The target was GrpE from Erysipelotrichaceae, a nucleotide exchange factor for the chaperone DnaK.

Target sequence: MSEELKKDEAALQEEEVLENEALGQEEMLETEAKVEDQEHEELEESDKKEKKGFFKKKKTKEEALEEEVIGLREELAKTQNMYYKAYADTENLKKRLQNDADTLRKYRIQSFAQEILPVMDNLERAITFEAKDEEGKNYVNGINMVYQQIKIALENEGVTAIECLNKPFDPNIHQALVTEKVEDVEPGIVLEEIQKGYMLKDRVIRASLVKVSE

Starting design, a 66-residue minibinder: LRSRFRLSSGDLSKIFREFIKELLKVLVRYFPKEDLKEFFKIFLKNSDSGDSPGEIFYELFLEFLN

A model of the two together, with the target as the first chain:
């Protein structure tokens, strides 16, 4: 017998309930025990055929009780089947919801990451500015500090830059904008990173825009 | 592509301000203002002058919230 959770446990469907298929083997005995309390009074009634005089259409007390027991057993079995089906459906739904939640959690930052990338591009360009004086250098340094902090925050969330220079072109993570023939370089090698690509964990959120050798 | 032209501190301050505005446009869409306010106070703590990048950053943040 599963633990009677006072009340809202039934709403949760603990997985411990799952294996007690306990059910099956002993169910007949338990059902029988429950019925025995009702049958106990039928036995004493003397000879069975003496009581059947009325109409023959009208059932004896014993026959009516037996029909009731059979009906209750059928209803119990039906209810048990409905319970097991509902339990299985609940477990399947829970598993699916858990998987969906894990996926959502894994990629929850994707929209933010995609929108921040243009800002990262502008930061990377601004870092290359040359300042006329020390105050201007302080602003360039400040821009670089902001860039580095955002970069680290993105990396902590699993957003990383795609490394592409001098690697074989990979259409899954790179997008070729232009090709160039270069002496002594195999075709299909990334020569230049035009725009930095990014991944979120194992998902490409923006391909690197590159120049490839031909 | 690297810039060949040297920029004044005034020009760089303007660039810094525009950059921060673009950053804030994204951040406010994803983070509550209260969390952003607390986050950016850290930059202000390290500011020693009124024109420091940290103070400009915080000033723009407060402007943006309005």
């Amino acid at each position: 017998m599963s633990e009677e959770l006072k009340k809202d446990e039934a709403a949760l469907q603990e997985e411990e309930v799952l294996e007690n298929e306990a059910l099956g083997q002993e169910e007949m005995l338990e059902t029988e025990a429950k019925v025995e309390d009702q049958e106990h009074e039928e036995l004493e009634e003397s000879d069975k055929k003496e009581k059947k005089g009325f109409f023959k259409k009208k059932k004896t007390k014993e026959e009516a009780l037996e029909e009731e027991v059979i009906g209750l057993r059928e209803e119990l079995a039906k209810t048990q089947n409905m319970y097991y089906k509902a339990y299985a459906d609940t477990e399947n739904l829970k598993k699916r919801l858990q998987n969906d939640a894990d996926t959502l959690r894994k990629y929850r930052i994707q929209s933010f990451a995609q929108e921040i990338l243009p800002v990262m591009d502008n930061l990377e360009r601004a870092i290359t500015f040359e300042a006329k004086d020390e105050e201007g250098k302080n602003y360039v340094n400040g821009i670089n500090m902001v860039y580095q902090q955002i970069k680290i925050a993105l990396e902590n969330e699993g957003v990383t830059a795609i490394e592409c220079l001098n690697k074989p072109f990979d259409p899954n993570i790179h997008q070729a904008l232009v090709t160039e023939k270069v002496e002594d370089v195999e075709p299909g090698i990334v020569l230049e990173e035009i725009q930095k690509g990014y991944m979120l964990k194992d998902r490409v959120i923006r391909a690197s825009l590159v120049k490839v050798s031909e | 592509l690297r810039s060949r032209f040297r920029l004044s501190s005034g020009d760089l301050s303007k660039i810094f301000r525009e950059f921060i505005k673009e950053l804030l446009k994204v951040l406010v869409r994803y983070f509550p203002k209260e969390d952003l306010k607390e986050f950016f106070k850290i930059f202000l703590k390290n500011s020693d002058s009124g024109d420091s990048p940290g103070e400009i950053f915080y000033e723009l943040f407060l402007e943006f919230l309005n």

The site on GrpE comprised a helical stretch from R108 to L123, a loop from F129 to D133, and a second helical stretch from E135 to I150, with hydrophobic residues set among polar and charged ones. All structures and outcomes here were computed predictions rather than measurements.

Each variant was compared with the best design up to that point, called the reference. The first reference was the starting design, which could not be placed on the target with confidence.

## Variant 1: S52P

The model said S52P left predicted binding about the same. Binder position 52 lay in helix 3, but neither version docked convincingly, so there were no contacts to compare. The starting design remained the reference.

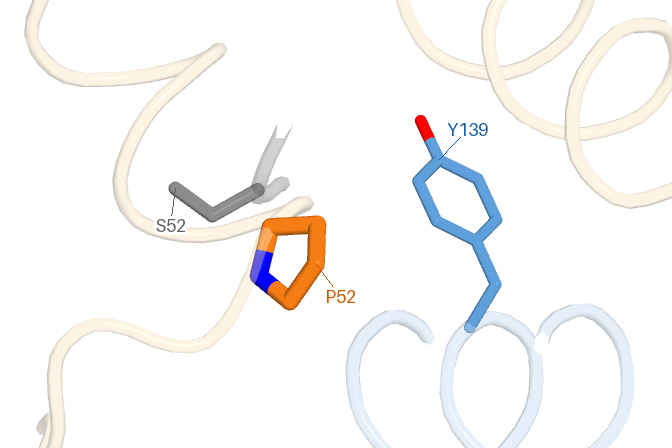
S52P is shown with target Y139, with the old side chain gray, the new one orange and the target residue blue. Dashes in these pictures mark polar contacts in a single prediction; the discussion ignores those that don't recur across predictions.

## Variant 2: R6V, S52P and P53A

Placed together in the reference, R6V, S52P and P53A seemed favorable to predicted binding. The binder now took a defined position: V6, in a loop, rested against target K132, while in helix 3 P52 lay against target Y139 and A53 grazed N138, Y139 and G142. Proline suits the beginning of a helix, and moving it one place earlier may have helped this one meet Y139. S52P alone had made little difference, however, and neither other replacement was isolated. All three were carried forward.

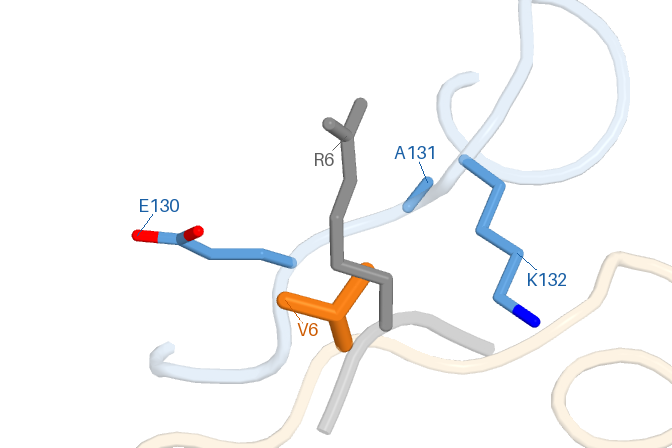
R6V is shown with target E130, A131 and K132.

## Variant 3: F5Y, S9Y and R29K

With F5Y, S9Y and R29K in place, predicted binding was weaker than for the reference. Binder loop residue F5 had packed against target F129 and paired its backbone with E130. In helix 1, S9 had touched target E135, and R29 had formed a salt bridge with target E115. The variant had no reliable placement. Tyrosine may have been too bulky at position 9, but the effects could not be separated, and none of the three was kept.

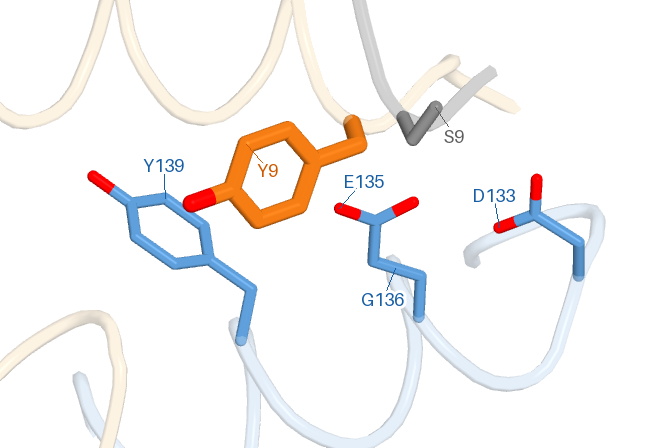
S9Y is shown with target D133, E135, G136 and Y139.

## Variant 4: R4G

The model said R4G left the predicted strength of the interface about unchanged. R4, in the binder's opening loop, had formed a salt bridge with target E130, whereas glycine made no lasting contact. That bridge probably contributed little, as is common for charge pairs exposed to water. The reference kept R4.

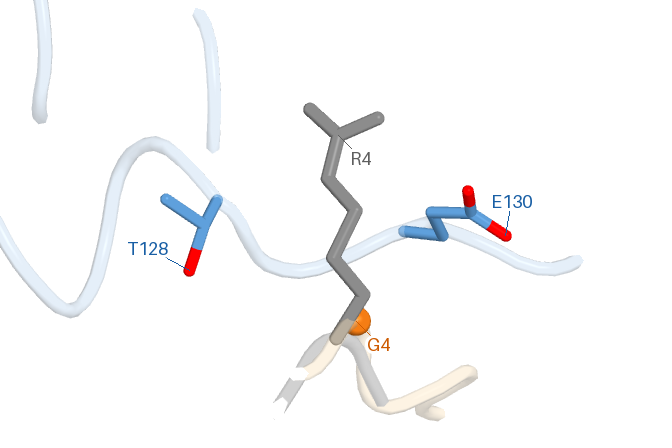
R4G is shown with target T128 and E130.

## Variant 5: I42E

I42E, when placed in the reference, seemed highly favorable to predicted binding. At this helix 2 position, isoleucine and glutamate alike only brushed target Q149, but nearby binder F39 gained a backbone hydrogen bond to Q149. A polar side chain may have suited the edge of the interface and let helix 2 settle better, though its own contacts did not explain so large a gain. I42E was carried forward.

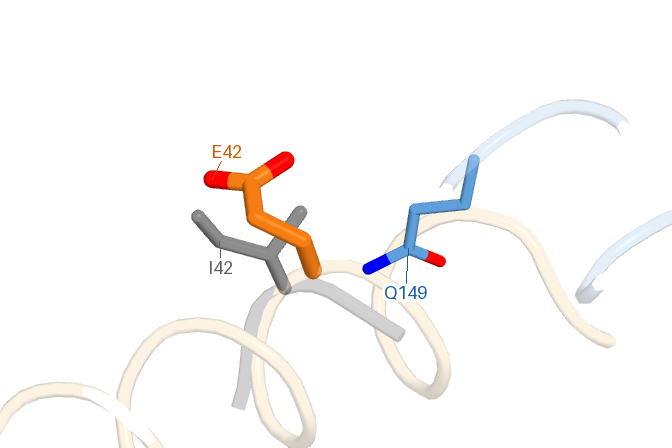
I42E is shown with target Q149.

## Variant 6: Y30H

With Y30H in place, binding was predicted to be far weaker than for the reference. Like tyrosine, histidine at this helix 1 position lay against target S111, F112 and E115 and hydrogen-bonded to E115. The losses were elsewhere: binder F39's backbone bond to target Q149, and binder P52's packing against target N138. The binder may have shifted, since the local contacts offered no explanation. Y30 stayed.

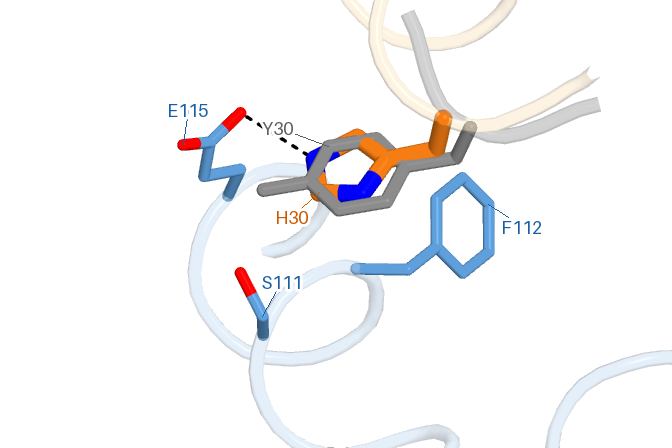
Y30H is shown with target S111, F112 and E115.

## Variant 7: P52E and F57A

The model said P52E and F57A, both in helix 3, greatly weakened the predicted interface. P52 had rested on target N138 and Y139; glutamate hydrogen-bonded to Y139 but brought its negative charge close to target E135. Alanine lost F57's faint contact with target V146. Binder S13 gained a hydrogen bond to Y139, while V6 lost its packing against target E130 and F39 its bond to target Q149. Charge repulsion or the loss of an aromatic ring supporting the binder's fold could have been responsible. Neither replacement was kept.

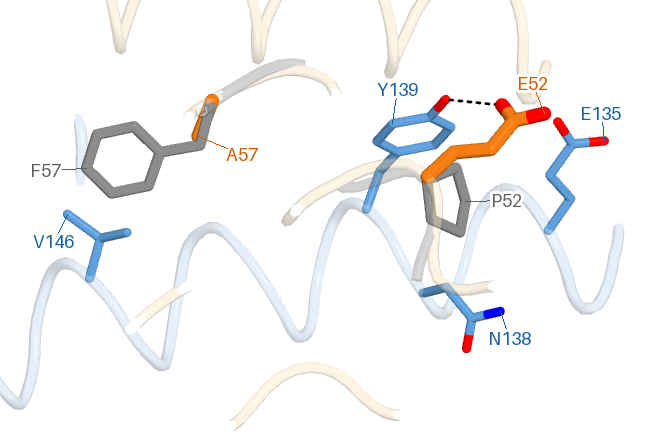
P52E and F57A are shown with target E135, N138, Y139 and V146.

## Variant 8: S13N and I20F

S13N and I20F together seemed highly unfavorable to predicted binding. Both lay in helix 1, where S13 had sat against target Y139 and I20 against target V146, and the variant no longer docked convincingly. Each replacement enlarged a side chain at the interface, so crowding by either was plausible. Both were dropped.

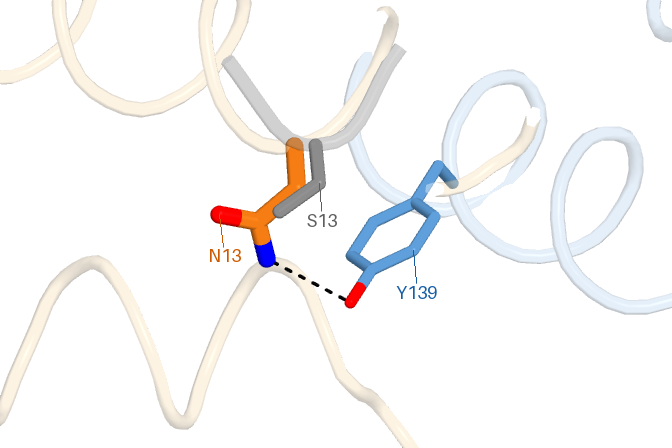
S13N is shown with target Y139.

## Variant 9: F5W and L12Y

With F5W and L12Y in place, modelled binding was far weaker than for the reference. L12, in helix 1, had nestled among target F129, A131, G136, Y139 and V140, while F5 had lain along target F129 and E130. The variant's position became uncertain. A largely nonpolar pocket that fitted leucine may have had no room for tyrosine and its hydroxyl, although the larger ring at position 5 could also have been at fault. The reference was unchanged.

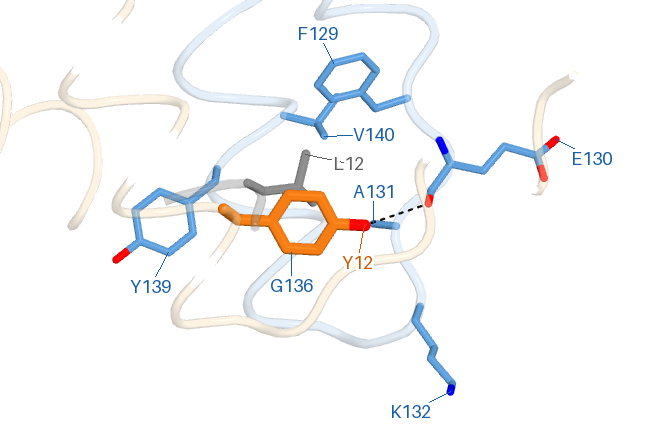
L12Y is shown with target F129, E130, A131, K132, G136, Y139 and V140.

## Variant 10: F43L

The model said F43L sharply weakened predicted binding. In helix 2, F43 had covered target M145 and V146 and made a backbone hydrogen bond to Q149; leucine merely skimmed Q149. Binder F39 also lost its bond and packing with Q149. New contacts from binder S13 to target Y139 and binder F57 to target V146 did not compensate. Leucine probably lacked the reach and broad face needed to seat helix 2, and it was not kept.

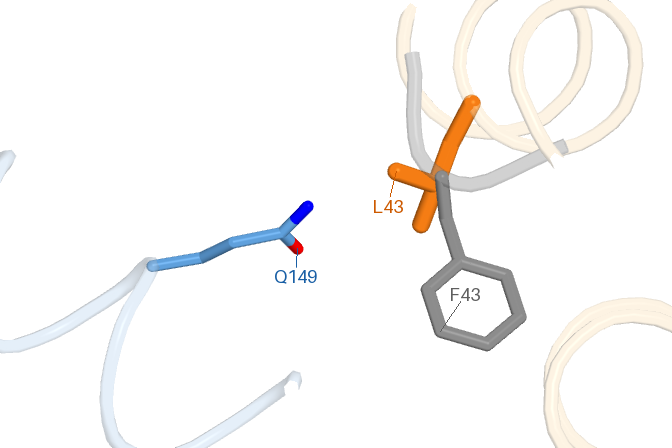
F43L is shown with target Q149, with the old binder laid onto the new pose.

## Variant 11: S9F, V26Y and D51L

Placed in the reference, S9F, V26Y and D51L seemed very unfavorable to predicted binding. In helix 1, S9 had met target E135, and V26 had packed against target F112 and I116; loop residue D51 had just reached target N138. No dependable arrangement emerged for the variant. Rings in place of small side chains may have crowded helix 1 away from the target, but no single cause was established. All three were discarded.

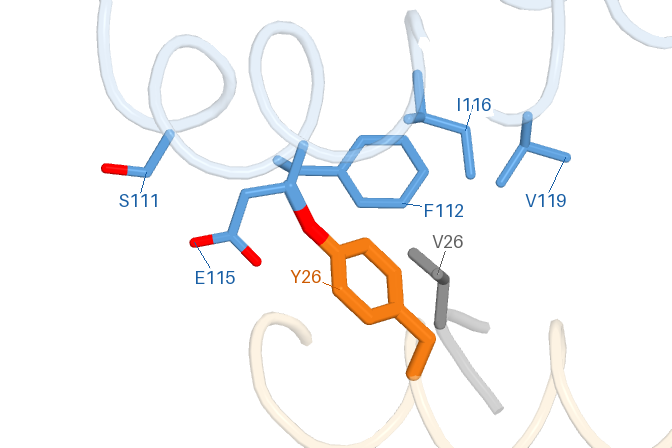
V26Y is shown with target S111, F112, E115, I116 and V119.

## Variant 12: R29Y

With R29Y in place, predicted binding was weaker than for the reference. The salt bridge from helix 1 to target E115 disappeared, and tyrosine found no stable contact of its own. Neighboring Y30 also lost its hydrogen bond to E115, though binder F57 gained packing against target V146. Unlike the bridge made by R4, this one appeared to matter, perhaps because it supported a small polar network. R29 stayed.

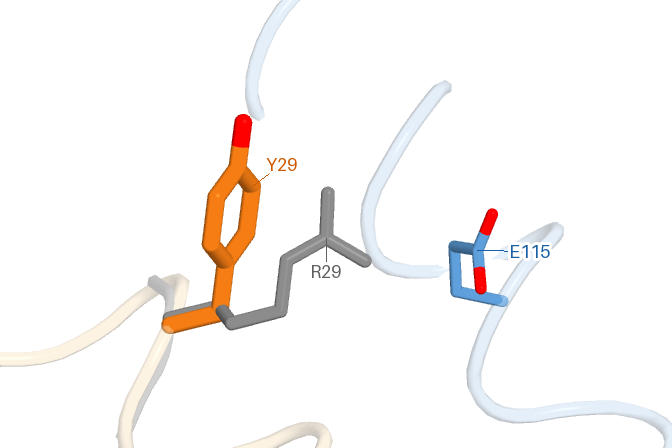
R29Y is shown with target E115.

## Variant 13: L1H

The model said L1H strengthened the predicted interface. Neither residue at the tip of the binder's opening loop touched the target consistently. Elsewhere, binder F39 gained packing against target A153, and P52 lost its packing against target N138. These contacts did not explain the improvement. L1H was carried forward.

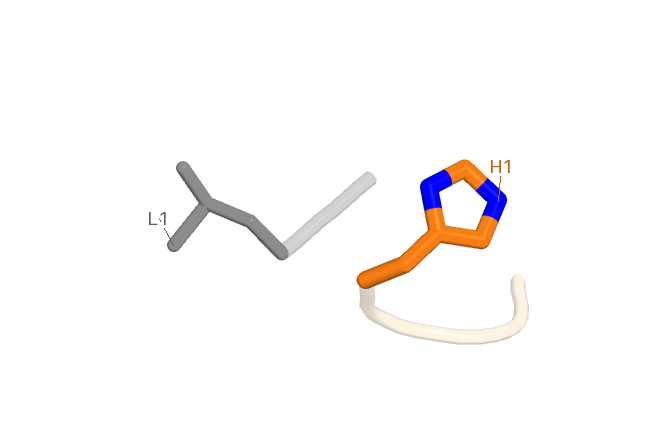
L1H is shown with no target residue near enough to be drawn.

## Variant 14: L27Y and F43Y

L27Y and F43Y, added together, seemed favorable to predicted binding. In helix 1, Y27 lay against target F112 as leucine had. In helix 2, Y43 kept the packing against target M145 and V146 and made a backbone hydrogen bond to Q149, which F43 had made in an earlier reference but not this one. Binder F16 and E42 gained packing against target V146 and Q149, respectively, and Y30 gained a backbone bond to target R108. Binder L23 and F39 lost their respective contacts with target V119 and A153. The spread of changes suggested that the helices had resettled, and both replacements were carried forward.

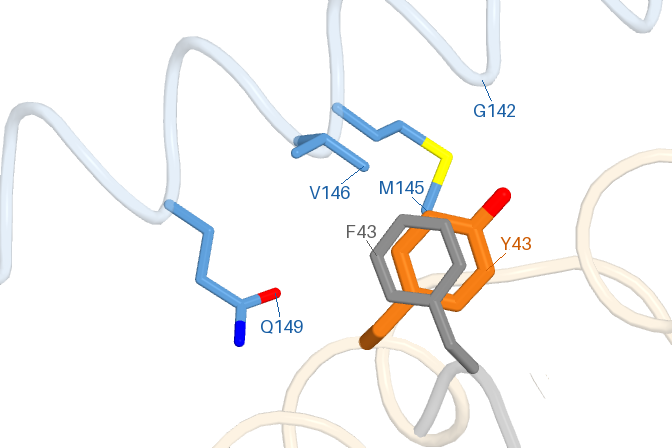
F43Y is shown with target G142, M145, V146 and Q149.

## Variant 15: Y43F

With Y43F in place, binding was predicted to be far weaker than for the reference. This reversal kept Y27 and so isolated the hydroxyl at position 43. Phenylalanine still met target V146 but lost M145 and the backbone bond to Q149. Binder F39 stopped packing against target Q149 and I150, as did E42 against Q149, while S9 and L23 picked up target Y139 and I116, respectively. The hydroxyl apparently helped position helix 2, at least with Y27 present. Y43 stayed.

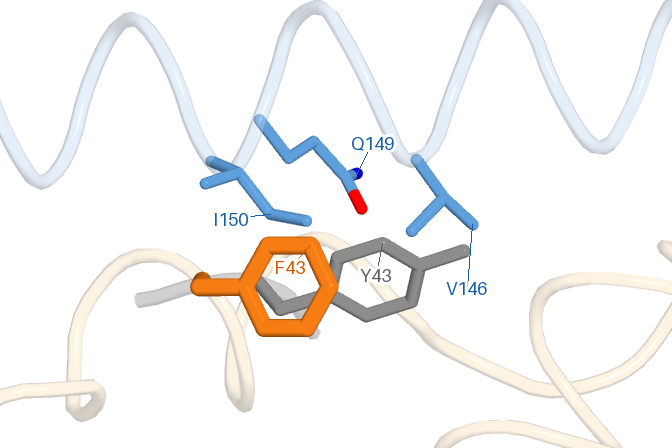
Y43F is shown with target V146, Q149 and I150, with the old binder laid onto the new pose.

## Variant 16: Y30H

The model said Y30H, tried in the updated reference, left predicted binding about the same. Histidine preserved the packing against target S111, F112 and E115 and the hydrogen bond to E115, but gave up both the packing and the backbone bond with R108. In contrast to variant 6, nothing was lost elsewhere, so the replacements adopted since then may have made the interface more tolerant. The reference kept Y30.

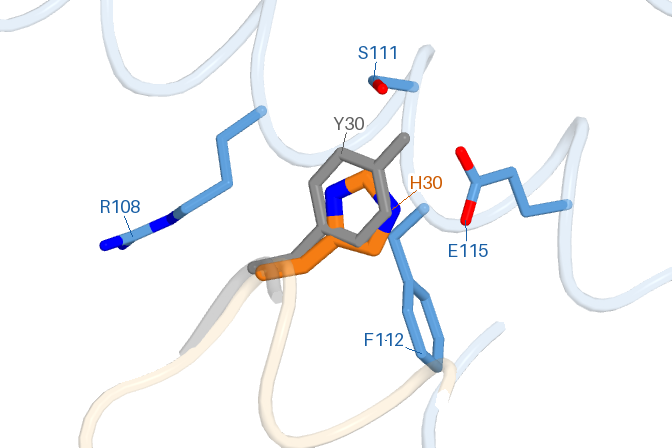
Y30H is shown with target R108, S111, F112 and E115.

## Variant 17: F39A

F39A, when placed in the reference, seemed highly unfavorable to predicted binding. In helix 2, F39 had pressed against target Q149 and I150 and made a backbone bond to Q149; alanine held no steady contact. Packing was also lost between binder F16, Y27 and E42 and target V146, F112 and Q149, respectively. The ring probably braced the wider interface as well as covering its own patch. F39 stayed.

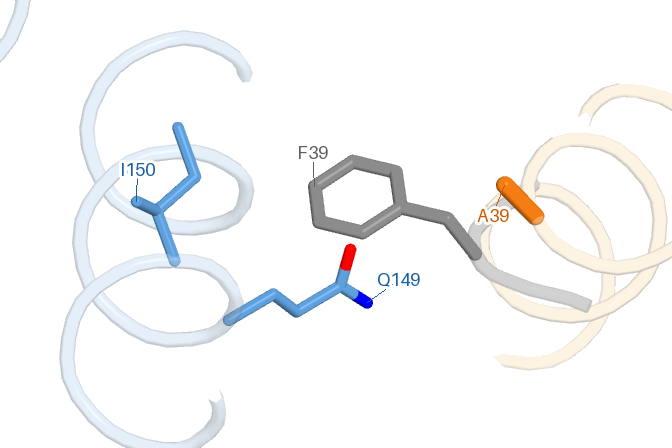
F39A is shown with target Q149 and I150.

## The best design and what the predictions favored

The best design was variant 14, carrying L1H, R6V, L27Y, I42E, F43Y, S52P and P53A. It was predicted to bind far better than the starting design, and its interface was modelled with confidence.

Final sequence: HRSRFVLSSGDLSKIFREFIKELLKVYVRYFPKEDLKEFFKEYLKNSDSGDPAGEIFYELFLEFLN

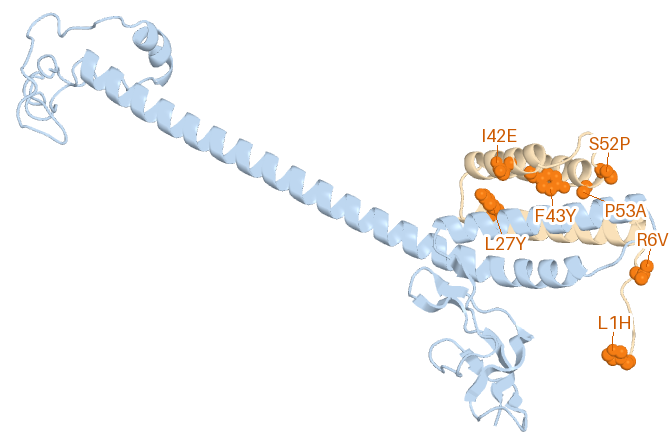
The final complex is shown with the target pale blue, the binder pale orange and the side chains that differ from the start as orange spheres.

The predictions favored a largely hydrophobic binder face spanning both target helices and the loop between them. The clearest evidence concerned target M145, V146, Q149 and I150, which were best served by aromatic residues in binder helix 2: phenylalanine at 39 and tyrosine at 43. Beside them, glutamate was much preferred to isoleucine at 42. Around target F112 and E115, the predictions favored a positively charged arginine at binder position 29 and a hydrogen-bonding ring at 30, where tyrosine was more dependable than histidine.

In the best model, binder F5, V6 and L7 lay along the target loop, with F5 and L7 pairing backbone to backbone. Binder L12, S13, P52, A53 and I56 gathered around target Y139, and F16 and I20 met target V146. Variants with larger side chains at binder positions 5, 9, 12, 13, 20 and 26 fared poorly, although those replacements were only tested in combination, as was the negative charge at 52 near target E135. The firmest predicted warnings were against shrinking the aromatic side chains at 39 and 43, removing the hydroxyl of Y43, and giving up the salt bridge from binder R29 to target E115.